Client: How does a nanobody cover a patch of aromatic and aliphatic side chains while satisfying the glutamates beside it? That is the problem at this site on a zeta toxin domain-containing protein.

Target: MPKCWIIAGPNGAGKTTFALEYLANVVGCTHFINADLIAAGLSPLAPEQELITAGKLLLKEVENCIHKKKDFAVETTLAGKNYLKLIKRLKAQNWDVDLIYLALPSVELSKERVTERVKHGGHNIPVTALERRFGKSLKNLFEEYSKRVDNCVCFINHLNSPEIVFEKNIAGMIVANQYYYDLLKKKADK

Starting nanobody: QVQLVESGGGSVQAGGSLRLSCAASGKSLSKYSMGWFRQAPGKEREGVAALNGFTGSTYYADSVKGRFTVSLDNAKNTVYLQMNSLKPEDTALYYCAATPKLSLRLLLPEIYDYWGQGTQVTVSA

Folding the sequences together gives this model.
């Protein structure tokens, strides 16, 4: 059964680092599709100028993986609903779809981590976009995406050691950390 | 592929201790979740202890809490089950299992992709 991973969470949550450690090193998936990395490859000194082209290339690579039935992963903030149609399509074609959500306890930590990443040559994200996406991403997780994927695991990744907050699949939901679950639900309602 | 080989089983009197080992080959167990299962004659296989490879969290069946400890030695690519205060009810064939899956349901056998052949533990009264 071909497999797709959706690696999601706010900017600065460590999605790319997690993907390299888990996808490449543990499960052996090397088809990790990230629009920001595509943009940086097209224009290393001004990647923001290539975001539209990078988005088109991301979609083309996703189509190629689906056609060839090659396992792949995508990175997203989950702030939009554009991957809901992809999930429906993949499941209709007998794909297994896992959502891994890396949460932060606050938008302030997301801002701090993006600022630090920029100091080391990483991508900058406008502060207004970080603020808009933070709550919307969590709302989409709880209300839409966690209900549609085959398995959803949410981590809180604000310390050196990530911690599982909840797991949800067809067998139901298990909450491993009620404090952070309630905190994230509250942030999602805003 | 991952191959798992259990060792350390044997016979012991009630109240004694044993340490089971599960050596892995083929891939590093780093970031893998590991489980110990047991099956007594006429019973279904049950989860005993597990370790989540990403978080380091451990999980135990109620029947073994406080007596059994699961641990991982990454340098030796080996998972251990320390079994203390053994009871005749602990008599079973013990299996080691591994999965790269991210799950909290680590005492369920259906989560696991790789299995050892088992090692016998016998506890006499």
């Amino acid at each position: 059964m071909p497999k797709c991973w959706i690696i999601a969470g706010p900017n600065g949550a460590g999605k790319t680092t997690f993907a390299l450690e888990y996808l490449a090193n543990v499960v052996g998936c090397t088809h990790f599709i990230n629009a920001d990395l595509i943009a940086a490859g097209l224009s290393p000194l001004a990647p923001e100028q290539e975001l539209i082209t990078a988005g088109k290339l991301l979609l083309k690579e996703v189509e190629n993986c689906i056609h060839k039935k090659k396992d792949f992963a995508v990175e997203t903030t989950l702030a939009g609903k554009n991957y809901l149609k992809l999930i429906k399509r993949l499941k209709a074609q007998n794909w297994d779809v896992d959502l891994i959500y890396l949460a932060l306890p606050s938008v302030e930590l997301s801002k701090e981590r993006v600022t630090e990443r920029v100091k080391h040559g990483g991508h900058n994200i406008p502060v207004t976009a970080l603020e808009r996406r933070f709550g919307k991403s969590l709302k989409n997780l709880f209300e839409e995406y966690s209900k549609r994927v085959d398995n959803c695991v949410c981590f809180i990744n604000h310390l050196n050691s990530p911690e599982i907050v909840f797991e949800k699949n067809i067998a139901g939901m298990i909450v491993a950390n009620q404090y952070y679950y309630d905190l994230l639900k509250k942030k999602a309602d805003k | 592929q991952v191959q798992l080989v259990e060792s350390g089983g044997g016979s012991v009197q009630a109240g004694g201790s044993l340490r089971l080992s599960c050596a892995a080959s083929g891939k590093s167990l780093s970031k893998y979740s590991m489980g110990w299962f047991r099956q007594a004659p006429g019973k279904e296989r049950e989860g005993v202890a597990a370790l989540n490879g990403f978080t380091g969290s451990t999980y135990y069946a109620d029947s073994v809490k406080g007596r059994f400890t699961v641990s991982l030695d990454n340098a030796k690519n080996t998972v251990y089950l320390q079994m203390n205060s053994l009871k005749p009810e602990d008599t079973a064939l013990y299996y080691c299992a591994a999965t790269p899956k991210l799950s909290l349901r680590l005492l369920l056998p259906e989560i696991y992709d790789y299995w050892g052949q088992g090692t016998q533990v016998t506890v006499s009264a």

Consultant: Every structure and binding effect here is a computed guess, presumably reasonable, and none is a measurement. Numbering runs sequentially along each chain, without an antibody scheme. Each candidate is compared with the parent sequence, the best design so far.

Client: Take binder changes Tyr32Phe, Thr55Ala and Leu102Tyr. Tyr32 in CDR1 touches target Val26, Thr55 in CDR2 touches target Ile164, and Leu102 in CDR3 sits among target Phe18, Tyr22, Ile100 and Phe155. How does binding fare?

Consultant: It is predicted to be greatly impaired. No reliable binding arrangement emerges, so contacts cannot identify the change responsible.

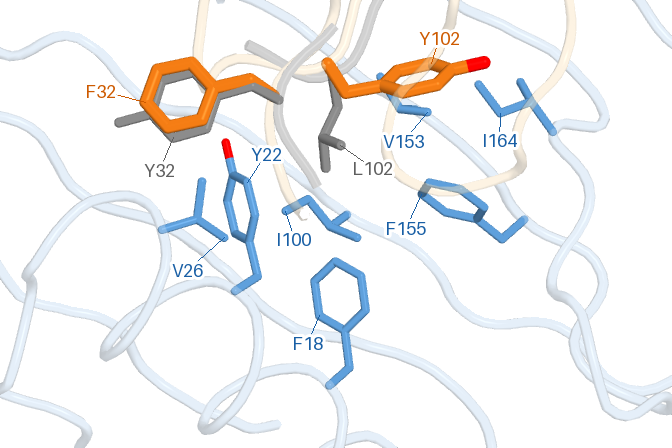
Leu102Tyr and Tyr32Phe overlaid on the parent pose, with old side chains gray, new ones orange, and target residues including Tyr22, Val26 and Phe155 blue. Each close-up shows one of several predicted models, with close polar atoms joined by dashes; the text follows the consensus of the predictions, so the two can differ.

Client: Is Ser30Trp with Tyr32Leu and Arg105Asp worth pursuing? Ser30 in CDR1 has no steady partner, and Tyr32 touches target Val26. Arg105 in CDR3 pairs with target Glu167, hydrogen-bonds to Asn169 and the Gly172 backbone, and rests on Ile174.

Consultant: No, predicted binding is far worse, with no dependable placement. Aspartate may repel target Glu167, though that change is not isolated.

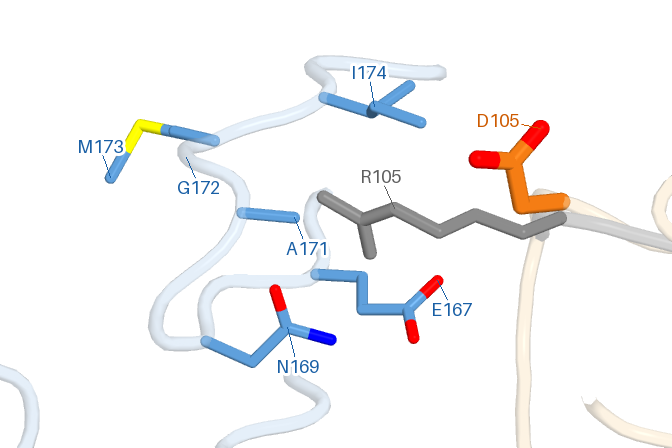
Arg105Asp overlaid on the parent pose, near target Glu167, Asn169 and Ile174.

Client: Do Phe54Tyr, Pro100Glu and Arg105Tyr make it stickier? Phe54 in CDR2 meets target Phe18 and Tyr22. Pro100 in CDR3 touches target Val27 and hydrogen-bonds through its backbone to Tyr22, while Arg105 pairs with target Glu167.

Consultant: No, it is modelled as far less sticky, and its position is uncertain. Losing the salt bridge or putting charge beside a valine could contribute.

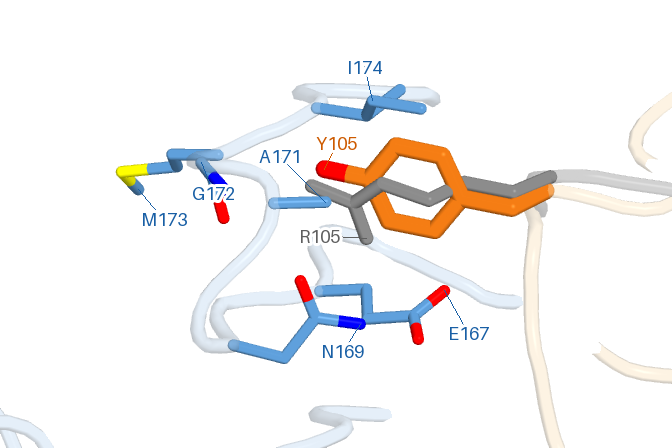
Arg105Tyr with target Glu167, Asn169 and Ile174.

Client: Sort Tyr32Phe plus Leu102Tyr as stronger, weaker or unchanged. Tyr32 touches target Val26, and Leu102 occupies the target's aromatic patch.

Consultant: A much weaker binder by prediction, with no convincing fit. On this parent sequence, the pair does harm even without Thr55Ala.

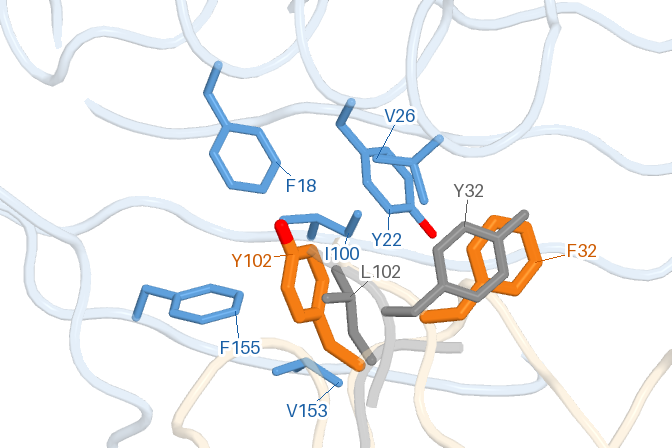
Leu102Tyr and Tyr32Phe with target Phe18, Tyr22 and Val26.

Client: Consider Asn52Asp, Leu102Gly and Leu104Tyr. Asn52 in CDR2 grazes target Ile164, and Leu102 covers the aromatic patch. Leu104 in CDR3 lies against target Ile164, Glu167, Ile174 and Ala176, its backbone hydrogen-bonding to Glu167. True or false: this candidate binds less tightly.

Consultant: True, far less tightly in the prediction, which cannot place it reliably. Glycine's missing side chain is one plausible cause.

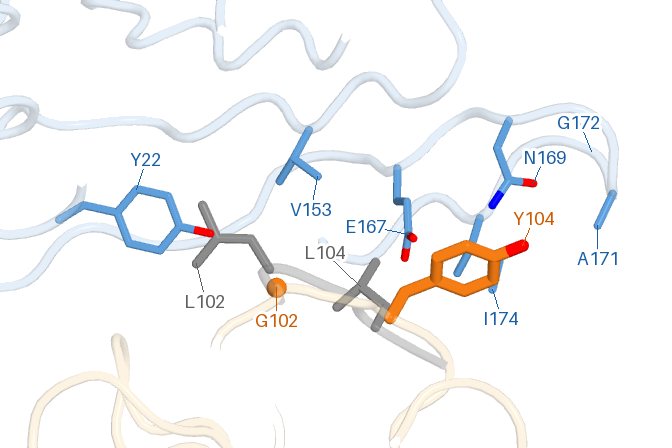
Leu104Tyr and Leu102Gly overlaid on the parent pose, near target Tyr22, Glu167 and Ile174.

Client: Characterise Phe54Val with Pro100Trp and Ser103Trp. Phe54 and Pro100 both meet target Tyr22, and Ser103 in CDR3 hydrogen-bonds to target Glu167.

Consultant: Computed binding is severely impaired, leaving no trustworthy complex. The tryptophans may crowd CDR3, and serine's hydroxyl is gone.

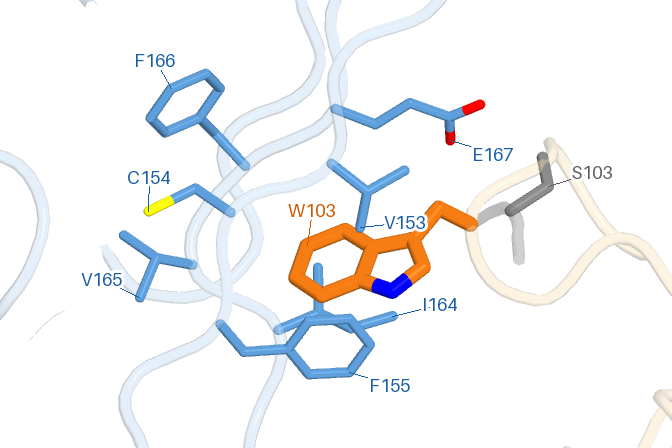
Ser103Trp overlaid on the parent pose, near target Phe155, Ile164 and Glu167.

Client: Is Lys31Leu with Leu102Tyr worth pursuing? Lys31 in CDR1 forms a salt bridge with target Glu21 and touches Val26; Leu102 sits in the aromatic patch.

Consultant: No, it is expected to bind worse. Leu31 meets target Phe18, Glu21 and Tyr22, while Tyr102 keeps the aromatic contacts but loses target Ile100. Arg105 also loses its bond to target Asn169. These losses and the missing salt bridge may outweigh the new packing.

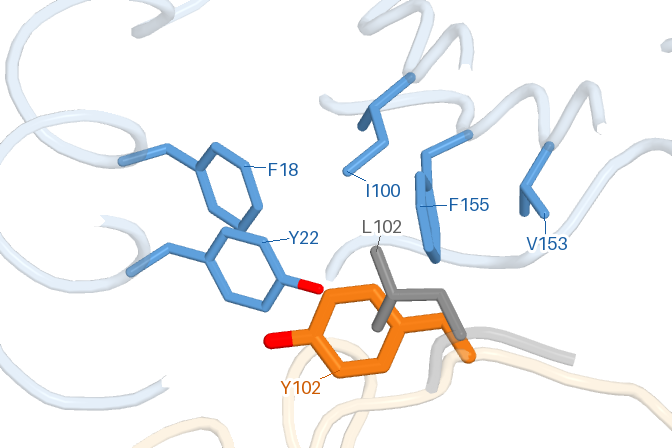
Leu102Tyr with target Phe18, Tyr22, Ile100 and Phe155.

Client: Do Lys31Leu and Leu104Ala make it stickier? Lys31 pairs with target Glu21, and Leu104 spans target Ile164, Ile174 and Ala176.

Consultant: Yes, it is predicted to be stickier, and becomes the parent sequence. Leu31 rests on target Glu21 and Tyr22, while Ala104 retains target Ile164 and the backbone bond to Glu167. Ser30 gains a hydrogen bond to target Glu21, and Tyr32 gains one to the target's Val26 backbone. A better-seated CDR1 may explain the gain, but neither change is isolated.

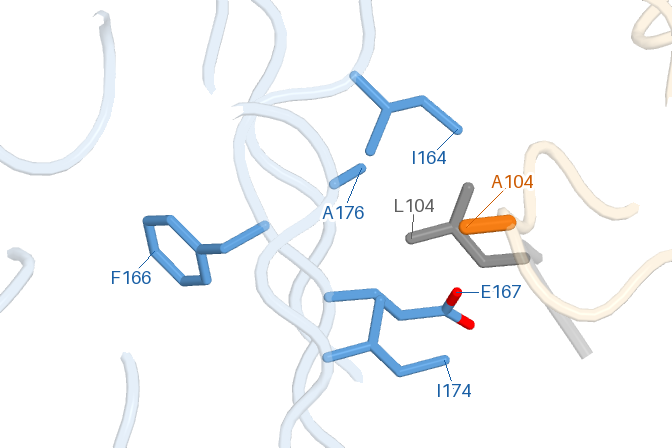
Leu104Ala with target Ile164, Glu167, Ile174 and Ala176.

Client: Stronger, weaker or unchanged for Ser30Asn with Ser103Asp? These serines hydrogen-bond to target Glu21 and Glu167 respectively.

Consultant: Much weaker, as computed, with no settled placement. Aspartate probably puts like charges together where a hydroxyl could donate a hydrogen bond.

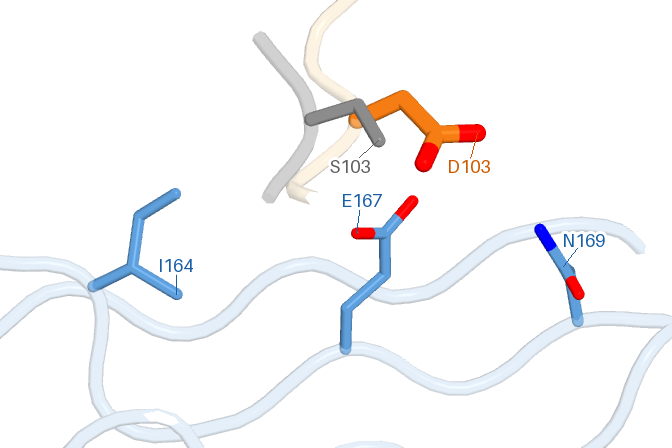
Ser103Asp overlaid on the parent pose, near target Glu167 and Asn169.

Client: Now Phe54Ile and Ala104Leu. Phe54 currently touches the target's Phe18, Leu102, Phe155 and Pro162; Ala104 touches target Ile164. True or false: binding is looser.

Consultant: True, it is predicted to be looser. Leu104 recovers its wider contacts, but Ile54 keeps only target Phe18 and Phe155, and Ser30 loses its bond to target Glu21. The flat ring may cover this surface better than a branched chain.

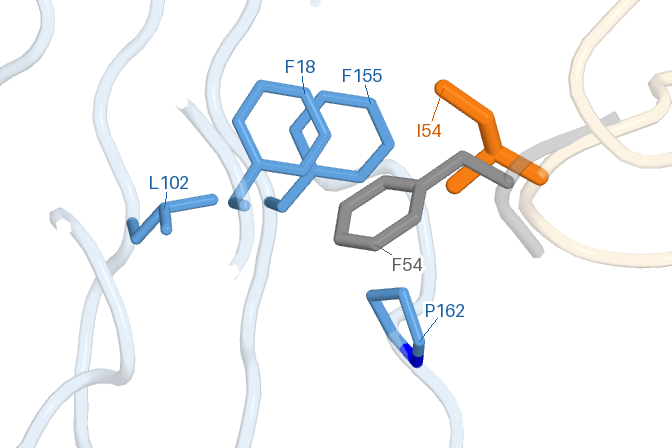
Phe54Ile with the target's Phe18, Leu102, Phe155 and Pro162.

Client: What happens with Tyr32Asn and Ala104His? Tyr32 lies against target Val26 and bonds to its backbone; Ala104 touches target Ile164.

Consultant: Modelled binding is greatly impaired, and the geometry is unresolved. Both replacements are polar, which may suit these greasy partners poorly.

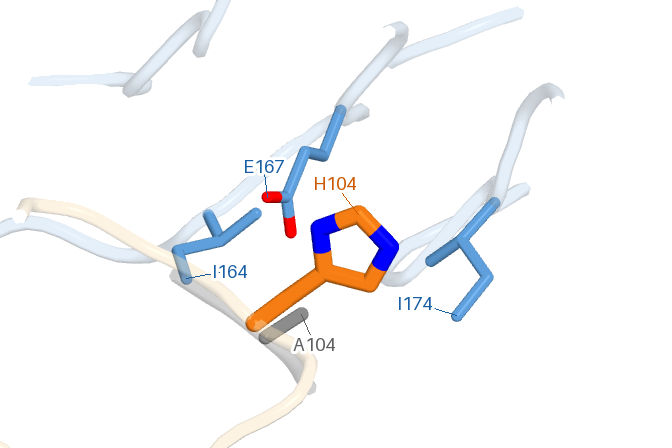
Ala104His overlaid on the parent pose, near target Ile164, Glu167 and Ile174.

Client: Is Leu102Phe with Ala104Val worth pursuing? Binder Leu102 now touches target Phe18, Tyr22 and Phe155, and Ala104 meets target Ile164.

Consultant: No, predicted binding is worse. Yet Phe102 adds target Ile100 and Val153, and Val104 adds target Ile174. The contacts do not explain this result.

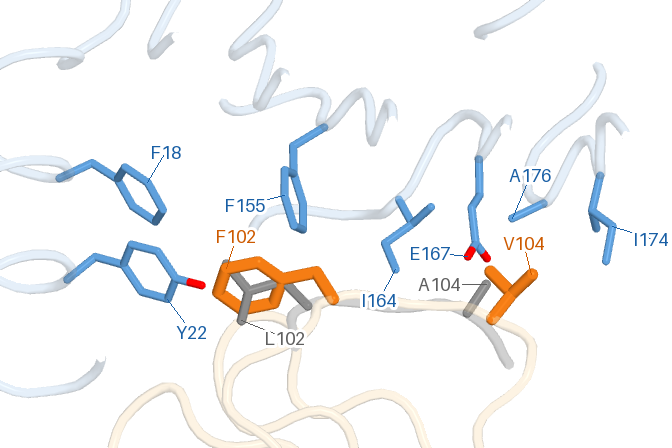
Leu102Phe and Ala104Val with target Tyr22, Phe155, Ile164 and Ile174.

Client: Do Thr55Ala and Ala104Leu make it stickier? Thr55 now lies against target Phe155, Pro162 and Glu163, and Ala104 against target Ile164.

Consultant: Yes, it is computed to be stickier, and both changes carry forward. Ala55 keeps only target Phe155, while Leu104 regains packing against target Glu167, Ile174 and Ala176. That coverage may help, although the same leucine does not rescue the Phe54Ile candidate, so the accompanying change evidently matters.

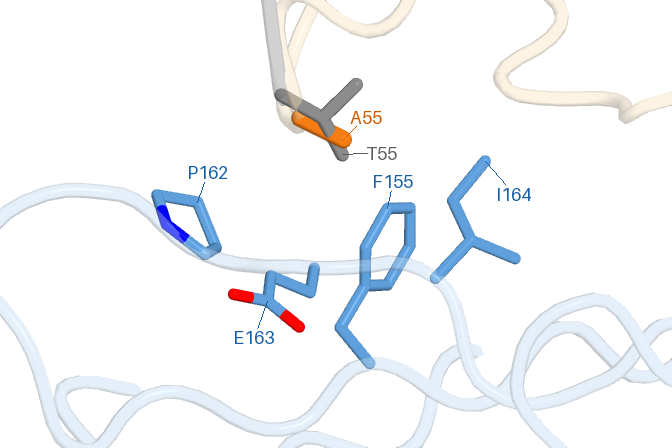
Thr55Ala with target Phe155, Pro162 and Glu163.

Client: Sort Ser30Lys, Tyr59Met and Leu102Tyr as stronger, weaker or unchanged. Ser30 hydrogen-bonds to target Glu21 and Asn25, Tyr59 in CDR2 brushes target Ile164, and Leu102 meets the aromatic patch.

Consultant: Essentially no predicted change, so the parent sequence stays. Lys30 forms a salt bridge with target Glu21, Met59 has no steady partner, and Tyr102 adds target Ile100. Arg105 loses its bond to target Gly172, so gains and losses may cancel.

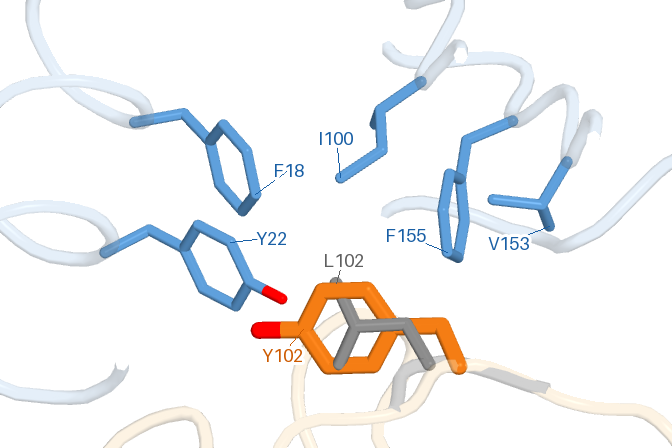
Leu102Tyr with target Phe18, Tyr22, Ile100 and Phe155.

Client: Take Tyr32Phe, Asn52Leu and Leu102Tyr. Tyr32 touches target Val26 and bonds to the Asn25 and Val26 backbones. Asn52 skims target Phe155 and Ile164, and Leu102 meets the aromatic patch. True or false: this binds less tightly.

Consultant: False; it is predicted to bind more tightly, and becomes the parent sequence. Phe32 still touches target Val26, Leu52 settles against target Ile164, and Tyr102 adds target Ile100 and Val153. Binder Lys27 now bonds to the target's Val26 backbone. This design differs from the first candidate only by Leu31 and Leu52, so one or both may help seat the altered rings.

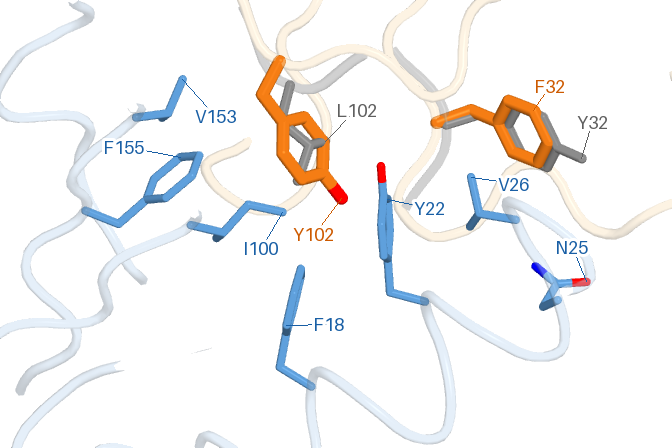
Leu102Tyr and Tyr32Phe with target Tyr22, Val26, Ile100 and Val153.

Client: Characterise Ser28Asp with Leu31Ile. In CDR1, Ser28's backbone bonds to target Asn25, and Leu31 touches target Phe18, Glu21 and Tyr22.

Consultant: Expected binding is greatly impaired. Asp28 makes no steady contact, and Ile31 trades target Phe18 for Val26. The added charge or different branching may shift the loop.

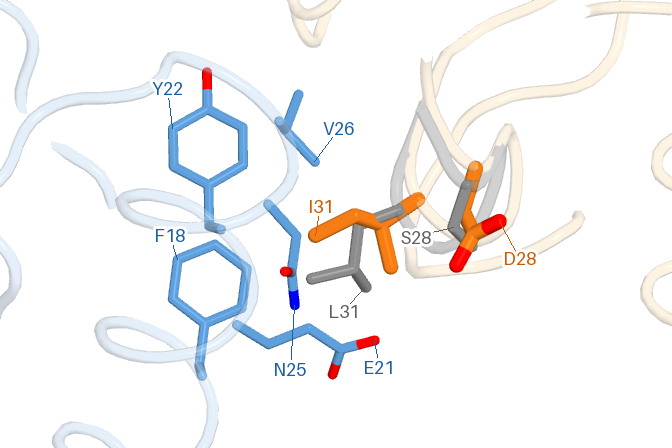
Leu31Ile and Ser28Asp with target Phe18, Glu21, Asn25 and Val26.

Client: Is Ser30Asp with Phe32Gly worth pursuing? Ser30 bonds to target Glu21, and Phe32 covers target Val26.

Consultant: No, modelled binding is far worse, without a credible arrangement. Repulsion from target Glu21 and loss of the ring are both plausible causes.

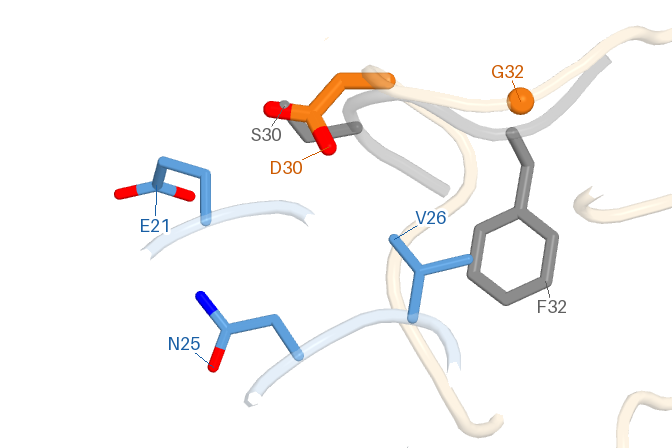
Ser30Asp and Phe32Gly with target Glu21, Asn25 and Val26.

Client: Which design comes out best overall?

Consultant: The one carrying Lys31Leu, Tyr32Phe, Asn52Leu, Thr55Ala and Leu102Tyr. It is predicted to bind far better than the start, with a confidently modelled interface.

Final nanobody: QVQLVESGGGSVQAGGSLRLSCAASGKSLSLFSMGWFRQAPGKEREGVAALLGFAGSTYYADSVKGRFTVSLDNAKNTVYLQMNSLKPEDTALYYCAATPKYSLRLLLPEIYDYWGQGTQVTVSA

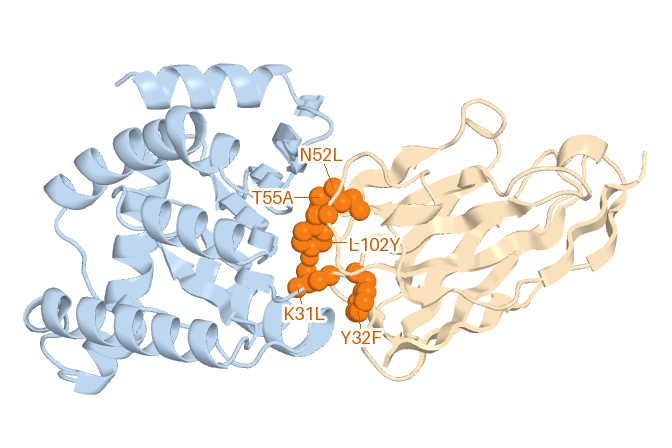
The whole final complex, target pale blue and binder pale orange, with side chains that differ from the start as orange spheres.

Client: So what does this target want?

Consultant: The predictions favor a hydrophobic centre with hydrogen bonds around it. Binder Phe54 and Tyr102 bring rings to target Phe18 and Phe155, although Tyr102 appears in an improved design only alongside Leu31 and Leu52. Leu31, Phe32 and Pro100 cover the target's helical surface from Phe18 to Val27. Leu52, a small Ala55 and Leu104 meet the target's strands, with alanine also workable at binder position 104.

At the edges, the predictions favor Ser30 and Ser103 facing target Glu21 and Glu167, with Arg105 retained against target Ile174. They argue against acidic residues near those glutamates, glycine in place of packing side chains, and tryptophan at binder positions 100 and 103. Because the changes come in groups, these preferences apply to combinations, and extra contacts alone do not ensure better predicted binding.